# Minibinder variants against 6,7-dimethyl-8-ribityllumazine synthase

The target was 6,7-dimethyl-8-ribityllumazine synthase from a Gemmatimonadota bacterium.

Target sequence: MVTGQLERSARERLLEAGLGTESITALYVPGAWDLPQAAMTIADTDRYDVIIAIGCVIRGETAHFDYVAGHASDGLGRVALKVGIPIVFGVLTTDDADQAIARADPNGANKGAEFAEAALEMITLYESHGDDQES

Starting binder sequence: MTRRERHRRNREERAAAGEGRGGYRWAILFMPLTVVVGDEIHYLYYDPENDLTDEELVRAHREIIEDPRRRNQ

The two are predicted to dock like this:
């Protein structure tokens, strides 16, 4: 299924980058509306340095879909600016199941690996410019 | 001390203790696959022991959007 494949692809990319399995913790939230609050909460524990938020929202009708997807996107963006660690938005938003399957396909778009790569790039940026060289 | 500065210090201590990849600890947050139809939100939870096939997912999505009970509301 899409979310399982996204997680596997992200995890595999992180392992290829040299992370040990013990450095990656999977945490489950009830739904998209809960992602920003959950991200804030786990960031506040100071146990984690990077968060990848993974999910999929499939549209049935336009208006309410936009609220659900938009809340997750806007909320995670606001949390990321506040907590000072990278949070990657890895939530697919698609018109149907076939689009979601195609985006997650490891032999195609492989979006899960792309989300992990984006997080690794953010870490590189922070390591290059987030050090205490300023002040 | 900012949160960023605290996290950097903690990572450096873990890296010095031998944790790989600079001592970074990662969280992957999972939400269930979510189908939004009208004002209804339907969740398909990931279960690694009973994960849906692609074909089962397509069928489940179709059944949710074509549910006669919802169409009569």
């Amino acid at each position: 299924m899409v979310t399982g494949q996204l997680e596997r692809s992200a995890r595999e990319r992180l392992l290829e980058a040299g992370l040990g399995t013990e450095s990656i913790t999977a945490l489950y939230v009830p739904g998209a509306w809960d992602l920003p609050q959950a991200a804030m909460t786990i960031a506040d524990t100071d146990r984690y340095d990077v968060i990848i938020a993974i999910g999929c929202v499939i549209r049935g009708e336009t208006a309410h879909f936009d609220y659900v997807a938009g809340h997750a996107s806007d909320g995670l963006g606001r949390v990321a600016l506040k907590v000072g660690i990278p949070i990657v938005f890895g939530v697919l938003t698609t018109d149907d199941a076939d689009q979601a399957i195609a985006r997650a396909d490891p032999n195609g778009a492989n979006k899960g690996a792309e989300f992990a790569e984006a997080a690794l790039e953010m870490i590189t940026l922070y390591e290059s410019h987030g050090d205490d060289q300023e002040s | 001390m900012t949160r960023r500065e605290r996290h950097r210090r903690n990572r450096e201590e873990r890296a010095a203790a031998g944790e790989g990849r600079g001592g970074y600890r990662w969280a992957i947050l999972f939400m269930p696959l979510t189908v939004v139809v009208g004002d209804e939100i339907h969740y398909l939870y990931y279960d690694p022991e009973n994960d849906l096939t692609d074909e089962e997912l397509v069928r489940a999505h179709r059944e949710i959007i074509e549910d006669p009970r919802r169409r009569n509301q």

All structures and binding changes described here were predicted by computation rather than measured.

## Phe30Leu

Phe30Leu was expected to leave binding unchanged, so the starting design remained the template, the best design so far. On the binder's first strand, leucine lost contact with target Ala26 but kept Glu7, Tyr28, Ile54 and the backbone hydrogen bonds, suggesting that an aromatic ring was dispensable.

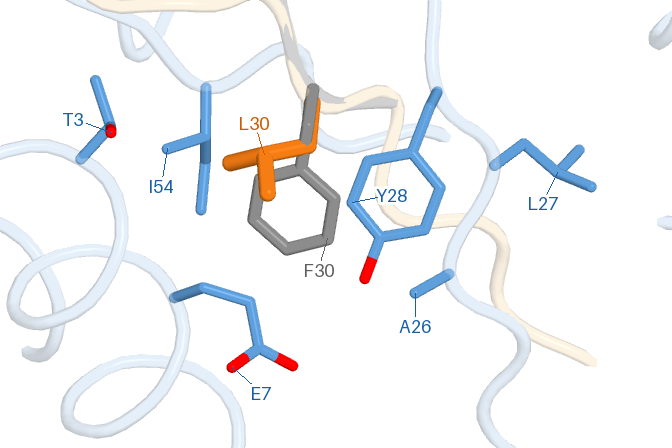
Phe30Leu, with the old side chain in gray, the new in orange, and target residues including Glu7, Tyr28 and Ile54 in blue. Each close-up shows one of several predicted models, with close polar atoms joined by dashes; a bond that most other predictions lack is treated as absent in the text.

## Leu52Met

The Leu52Met mutation seemed to do nothing to predicted binding and was not kept. Both side chains lay against target Met1 from a binder loop, although the backbone hydrogen bonding to Met1 disappeared with methionine.

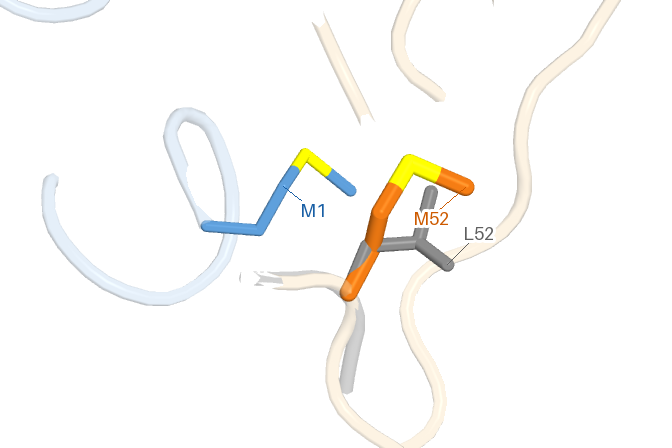
Leu52Met beside target Met1.

## Ile28Arg

Ile28Arg was modelled as a likely poorer binder than the template and was discarded. Isoleucine, on the first strand, had nestled against target Ile24 and Ile54 while its backbone paired with Thr25 and Leu27. The variant could not be placed reliably, but a long, charged side chain plausibly suited this nonpolar site badly.

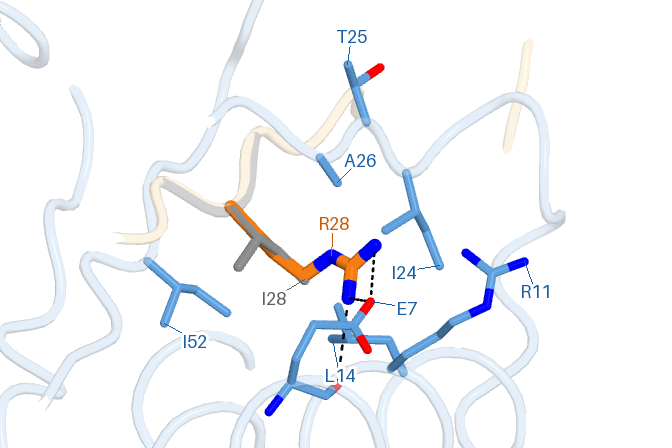
Ile28Arg among target Arg11, Leu14, Ile24 and Ile52.

## Arg70Asn

Binding was computed for Arg70Asn, which neither helped nor hurt, and the template stood. Arginine on the binder's second helix had formed a salt bridge with target Glu61. Asparagine made no lasting contact, so that bridge apparently contributed little.

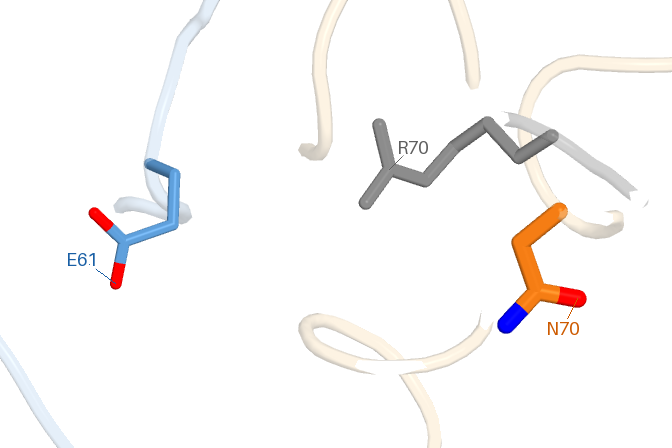
Arg70Asn with target Glu61.

## Arg8Trp and Asp51Leu

Arg8Trp with Asp51Leu was expected to weaken binding, and neither was retained. Binder Arg8, in the first helix, had hydrogen-bonded to the backbone of target Gly130, and binder loop residue Asp51 to that of target Met1. Hydrophobic replacements may have sacrificed these bonds, but the variant's structure was uncertain and neither mutation was isolated.

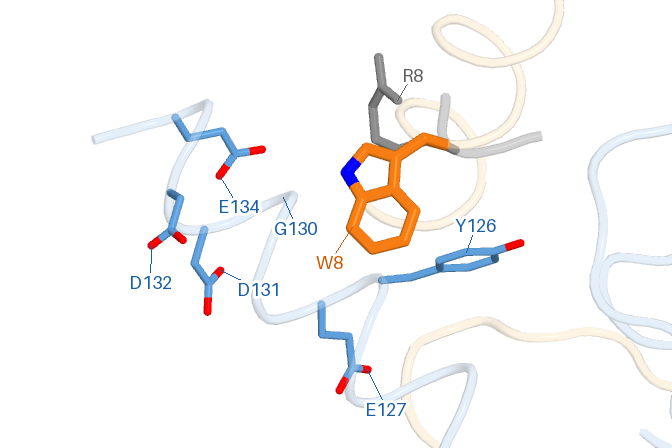
Arg8Trp near target Glu127, Gly130 and Asp131.

## Leu29Tyr

Leu29Tyr seemed to hurt predicted binding, so leucine stayed. This first-strand residue had occupied a hydrophobic pocket lined by target Leu27, Leu35, Ala38, Ala39, Ile42 and Ile51. No dependable arrangement emerged for tyrosine, whose larger ring and polar hydroxyl were probably hard to bury there.

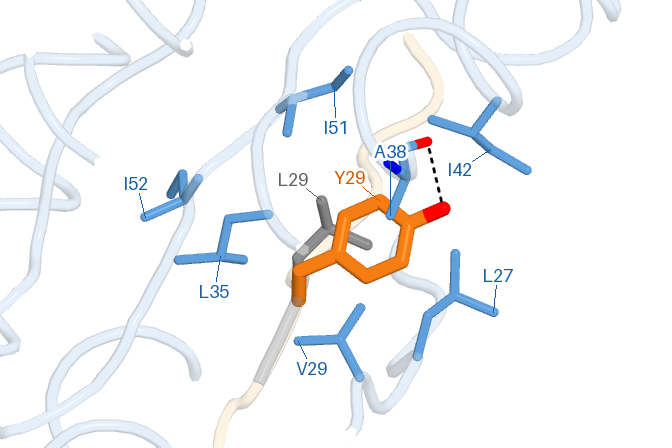
Leu29Tyr among target Leu27, Leu35, Ile42 and Ile51.

## Ala27Leu and Tyr45Trp

A binder bearing Ala27Leu and Tyr45Trp was predicted to be roughly on par with the template, which was retained. First-strand alanine had touched target Tyr48, and leucine also reached Thr25, Leu27, Ile42 and Ile51. In a binder loop, tryptophan settled against target Tyr28 and Pro30, where tyrosine had only grazed Met1 and Pro30. Losses elsewhere, including binder Leu29 against target Ile51, may have offset the added packing.

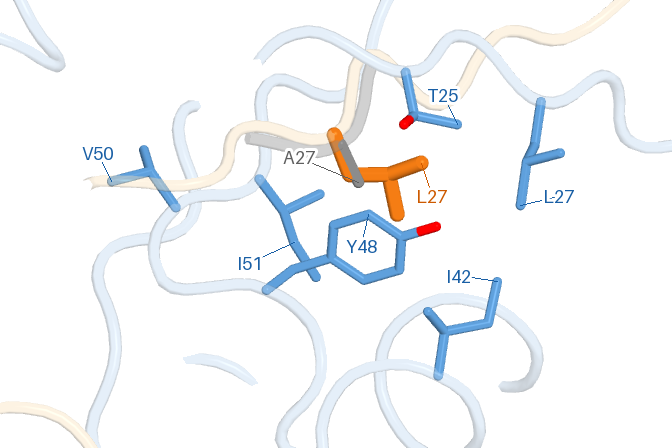
Ala27Leu with target Leu27, Ile42, Tyr48 and Ile51.

## Leu29Ile and Met31Tyr

Binding was modelled for Leu29Ile with Met31Tyr, a first-strand pair that made no appreciable difference and was set aside. Isoleucine filled much the same pocket as leucine, consistent with a preference for aliphatic side chains. Tyrosine rested on target Val29 and Leu35, giving up methionine's contacts with Gly31, Ala32, Gly55 and Val91 and its backbone pairing with Ile54.

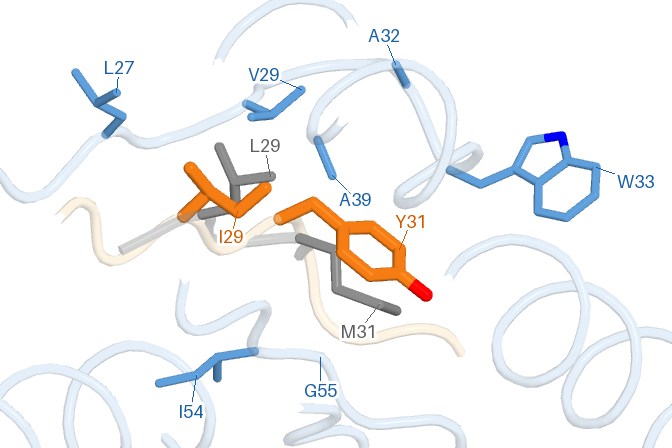
Leu29Ile and Met31Tyr with target Leu27, Val29, Ala39 and Ile54.

## Ala27Glu and Leu57Ser

The expectation for Ala27Glu with Leu57Ser was weaker binding, and both were dropped. Binder Ala27 had adjoined target Tyr48, while binder Leu57, on the second helix, had covered target Met1, Ala97 and Ile101. The new complex was too uncertain to interpret; a buried charge, lost hydrophobic packing or both could have been responsible.

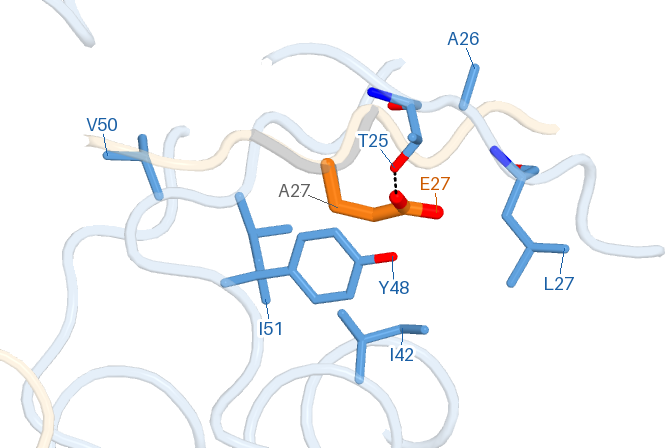
Ala27Glu near target Leu27, Ile42 and Tyr48.

## His7Arg and His61Val

His7Arg with His61Val seemed to help predicted binding, and this variant became the template. On the first helix, arginine replaced histidine's hydrogen bonds to target Asp46, Tyr48 and Asp49 with a salt bridge to Asp46. On the second, valine kept target Ile58 and Ala97 but left Asp96. Each arguably matched its surroundings, acidic in one case and nonpolar in the other, though neither could be credited alone.

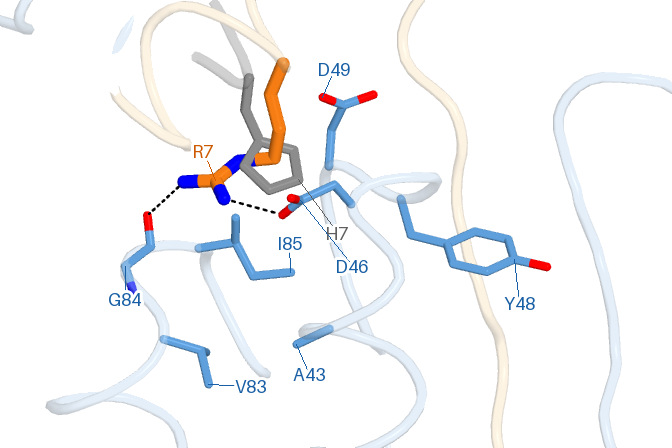
His7Arg beside target Asp46, Asp49 and Ile85.

## Trp26Val

Trp26Val was modelled as a likely better binder than the template and was carried forward. Valine preserved the first strand's backbone pairing and its packing against target Leu14, Leu19, Val50 and Ile52, but no longer reached Ala119, Leu120 or Ile123. Binder Arg21 gained a hydrogen bond to target Thr124. A compact, beta-branched residue may have suited the strand and relieved crowding.

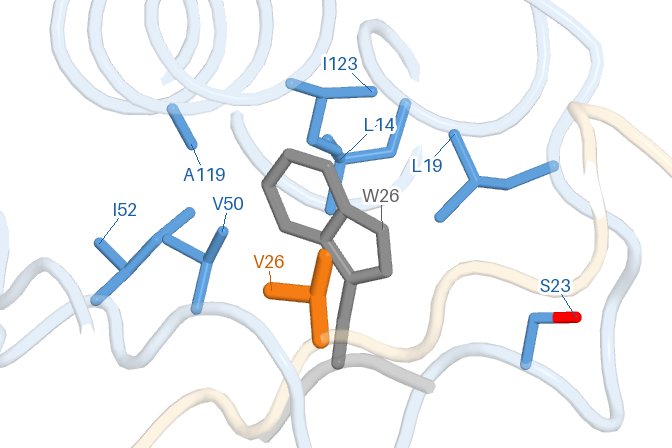
Trp26Val among target Leu14, Leu19, Val50 and Ile52.

## Ile41Asp and Tyr43His

Binding was computed for Ile41Asp with Tyr43His, which brought neither gain nor loss and were not adopted. On the binder's third strand, isoleucine had met target Trp33 and Val68, and tyrosine had met target Gly31. Their replacements only brushed the surface, suggesting that this strand's packing was secondary.

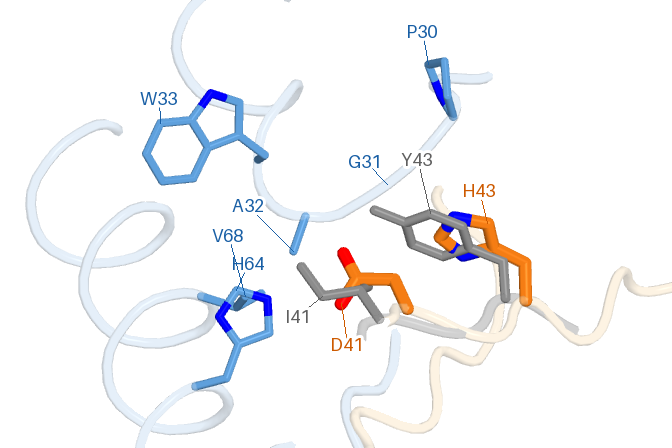
Ile41Asp and Tyr43His with target Gly31, Trp33, His64 and Val68.

## Val58Glu

Val58Glu was expected to leave binding as it was, and valine remained. Either residue on the second helix merely skimmed target Ala97 and Asp98, so the position was probably too peripheral for the added charge to matter.

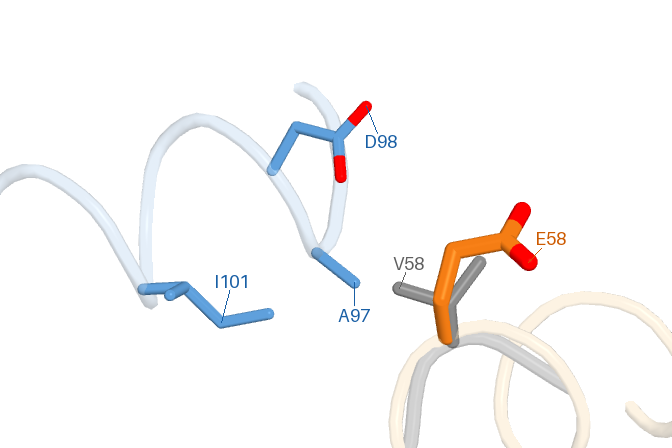
Val58Glu near target Ala97, Asp98 and Ile101.

## Arg11Gln and Arg21Pro

Arg11Gln with Arg21Pro appeared to impair modelled binding and was rejected. Glutamine on the first helix gave up salt bridges to target Asp49 and Asp131. Proline, in the following loop, touched target Gly18 and Leu19 but lacked arginine's polar links to Ala17, Thr124 and Glu127. Binder Arg25 also lost backbone pairing with target Val50. Reduced positive charge or a stiffened loop could have contributed.

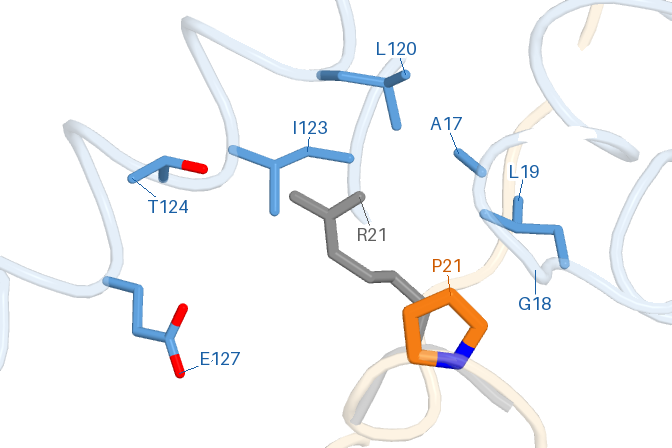
Arg21Pro with target Gly18, Leu19, Thr124 and Glu127.

## Leu33Trp and Val36Phe

With Leu33Trp and Val36Phe, the binder was predicted to surpass the template, and both second-strand mutations were kept. Leucine had touched target Cys56 and Ile58; tryptophan spanned Val2, Thr3, Leu6, Cys56, Ala100 and Ala104 and hydrogen-bonded to the Thr3 backbone. Phenylalanine added target Val57 to valine's contacts with His64, Phe65 and Val68. Binder Asp51 also gained hydrogen bonds to target Val2 and Thr3. The larger rings plausibly filled spare room, although their separate effects were unknown.

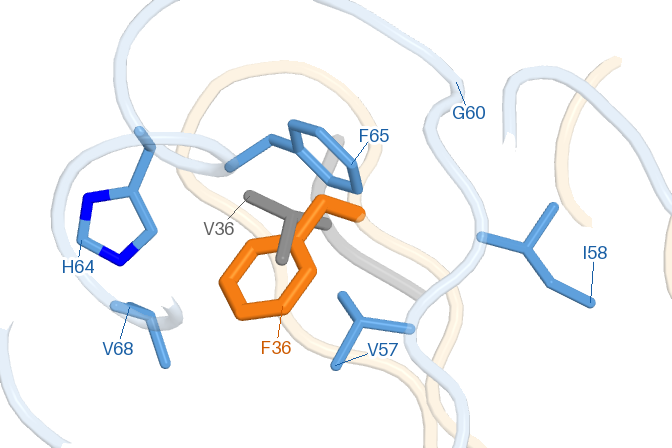
Val36Phe among target Val57, His64, Phe65 and Val68.

## Pro68Trp

Binding was modelled for Pro68Trp, which helped and entered the template. Proline on the second helix had made no persistent contact, whereas tryptophan lay against target Glu61. Binder Arg69 gained a salt bridge to that glutamate as binder Phe36 lost backbone bonding to it. The benefit may have come from the new contacts or from removing a helix-disrupting proline.

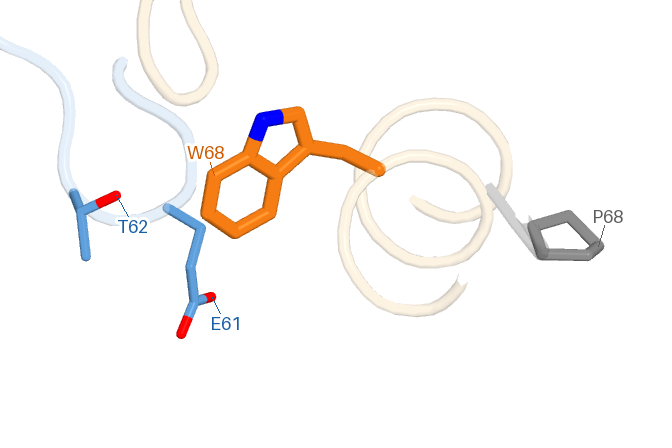
Pro68Trp near target Glu61 and Thr62, with the old binder superimposed on the new pose.

## Arg21Lys and Val26Ile

No change in binding was expected from Arg21Lys with Val26Ile, and the template stood. Isoleucine reproduced valine's strand contacts. Lysine in the loop kept target Leu19 but lost Ile123 and the polar links to Ala17, Thr124 and Glu127, implying that those particular bonds were not essential.

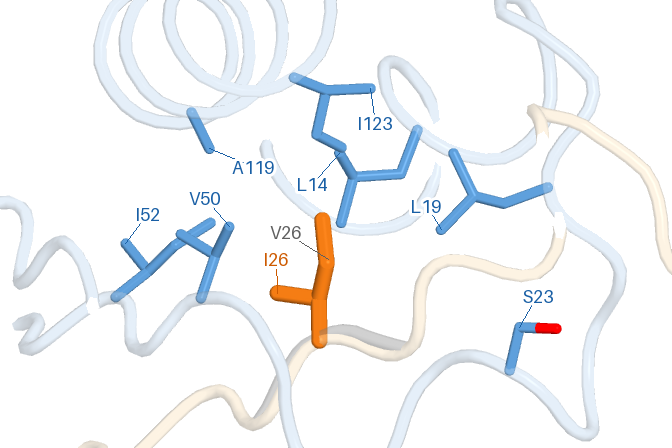
Val26Ile among target Leu14, Leu19, Val50 and Ile52.

## Arg21Ile and Tyr24Glu

Arg21Ile with Tyr24Glu seemed to hurt predicted binding, and neither loop mutation was kept. Isoleucine touched target Gly18 and Leu19 without arginine's polar bonds. Tyrosine had covered target Asp49, Ile123, Tyr126 and Glu127, of which glutamate retained only Ile123. Binder Arg25 again lost its pairing with target Val50. Since lysine had been tolerated at position 21, lost aromatic packing or a more negative loop beside acidic target residues seemed likelier causes than the missing arginine bonds.

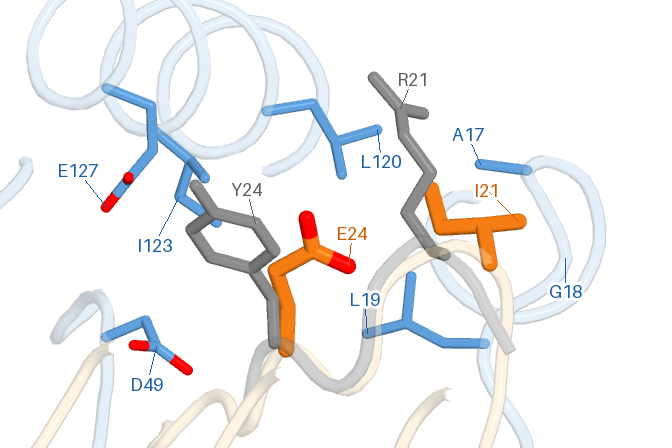
Arg21Ile and Tyr24Glu with target Leu19, Asp49, Ile123 and Glu127.

## The resulting design

The best design combined His7Arg, Trp26Val, Leu33Trp, Val36Phe, His61Val and Pro68Trp. It was predicted to bind far better than the start, with a confidently modelled interface.

Final binder sequence: MTRRERRRRNREERAAAGEGRGGYRVAILFMPWTVFVGDEIHYLYYDPENDLTDEELVRAVREIIEDWRRRNQ

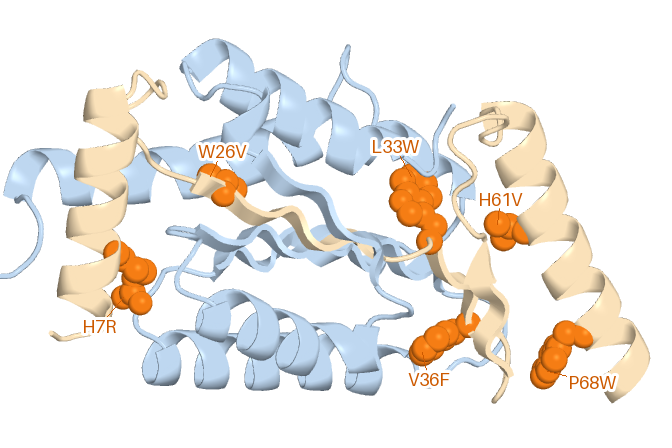
The whole final complex, with the target in pale blue, the binder in pale orange and side chains that differ from the start as orange spheres.

## What the target asked of a binder

The predictions favored a binder whose first strand, residues 25 to 31, paired through its backbone with target strands on both sides and buried hydrophobic side chains. Valine or isoleucine suited position 26, isoleucine 28, leucine or isoleucine 29, and phenylalanine or leucine 30. On the second strand, which paired with target Cys56 to Gly60, the larger Trp33 and Phe36 were favored together.

Around this core, the models favored arginines on the binder's first helix facing target Asp44, Asp46 and Asp49, and a loop with a basic residue at 21 and tyrosine at 24. The preferred second helix offered nonpolar residues at 57 and 61 toward target Ala97, and tryptophan at 68 against target Glu61. Binder positions 41, 43, 52, 58 and 70 tolerated the substitutions tried.

The predictions argued against tryptophan at binder position 26, arginine at 28 and tyrosine at 29. Less certainly, because the mutations came in pairs, they also disfavored glutamate at 24 or 27, serine at 57, hydrophobic residues at 8 and 51, and loss of positive charge at 11 and 21.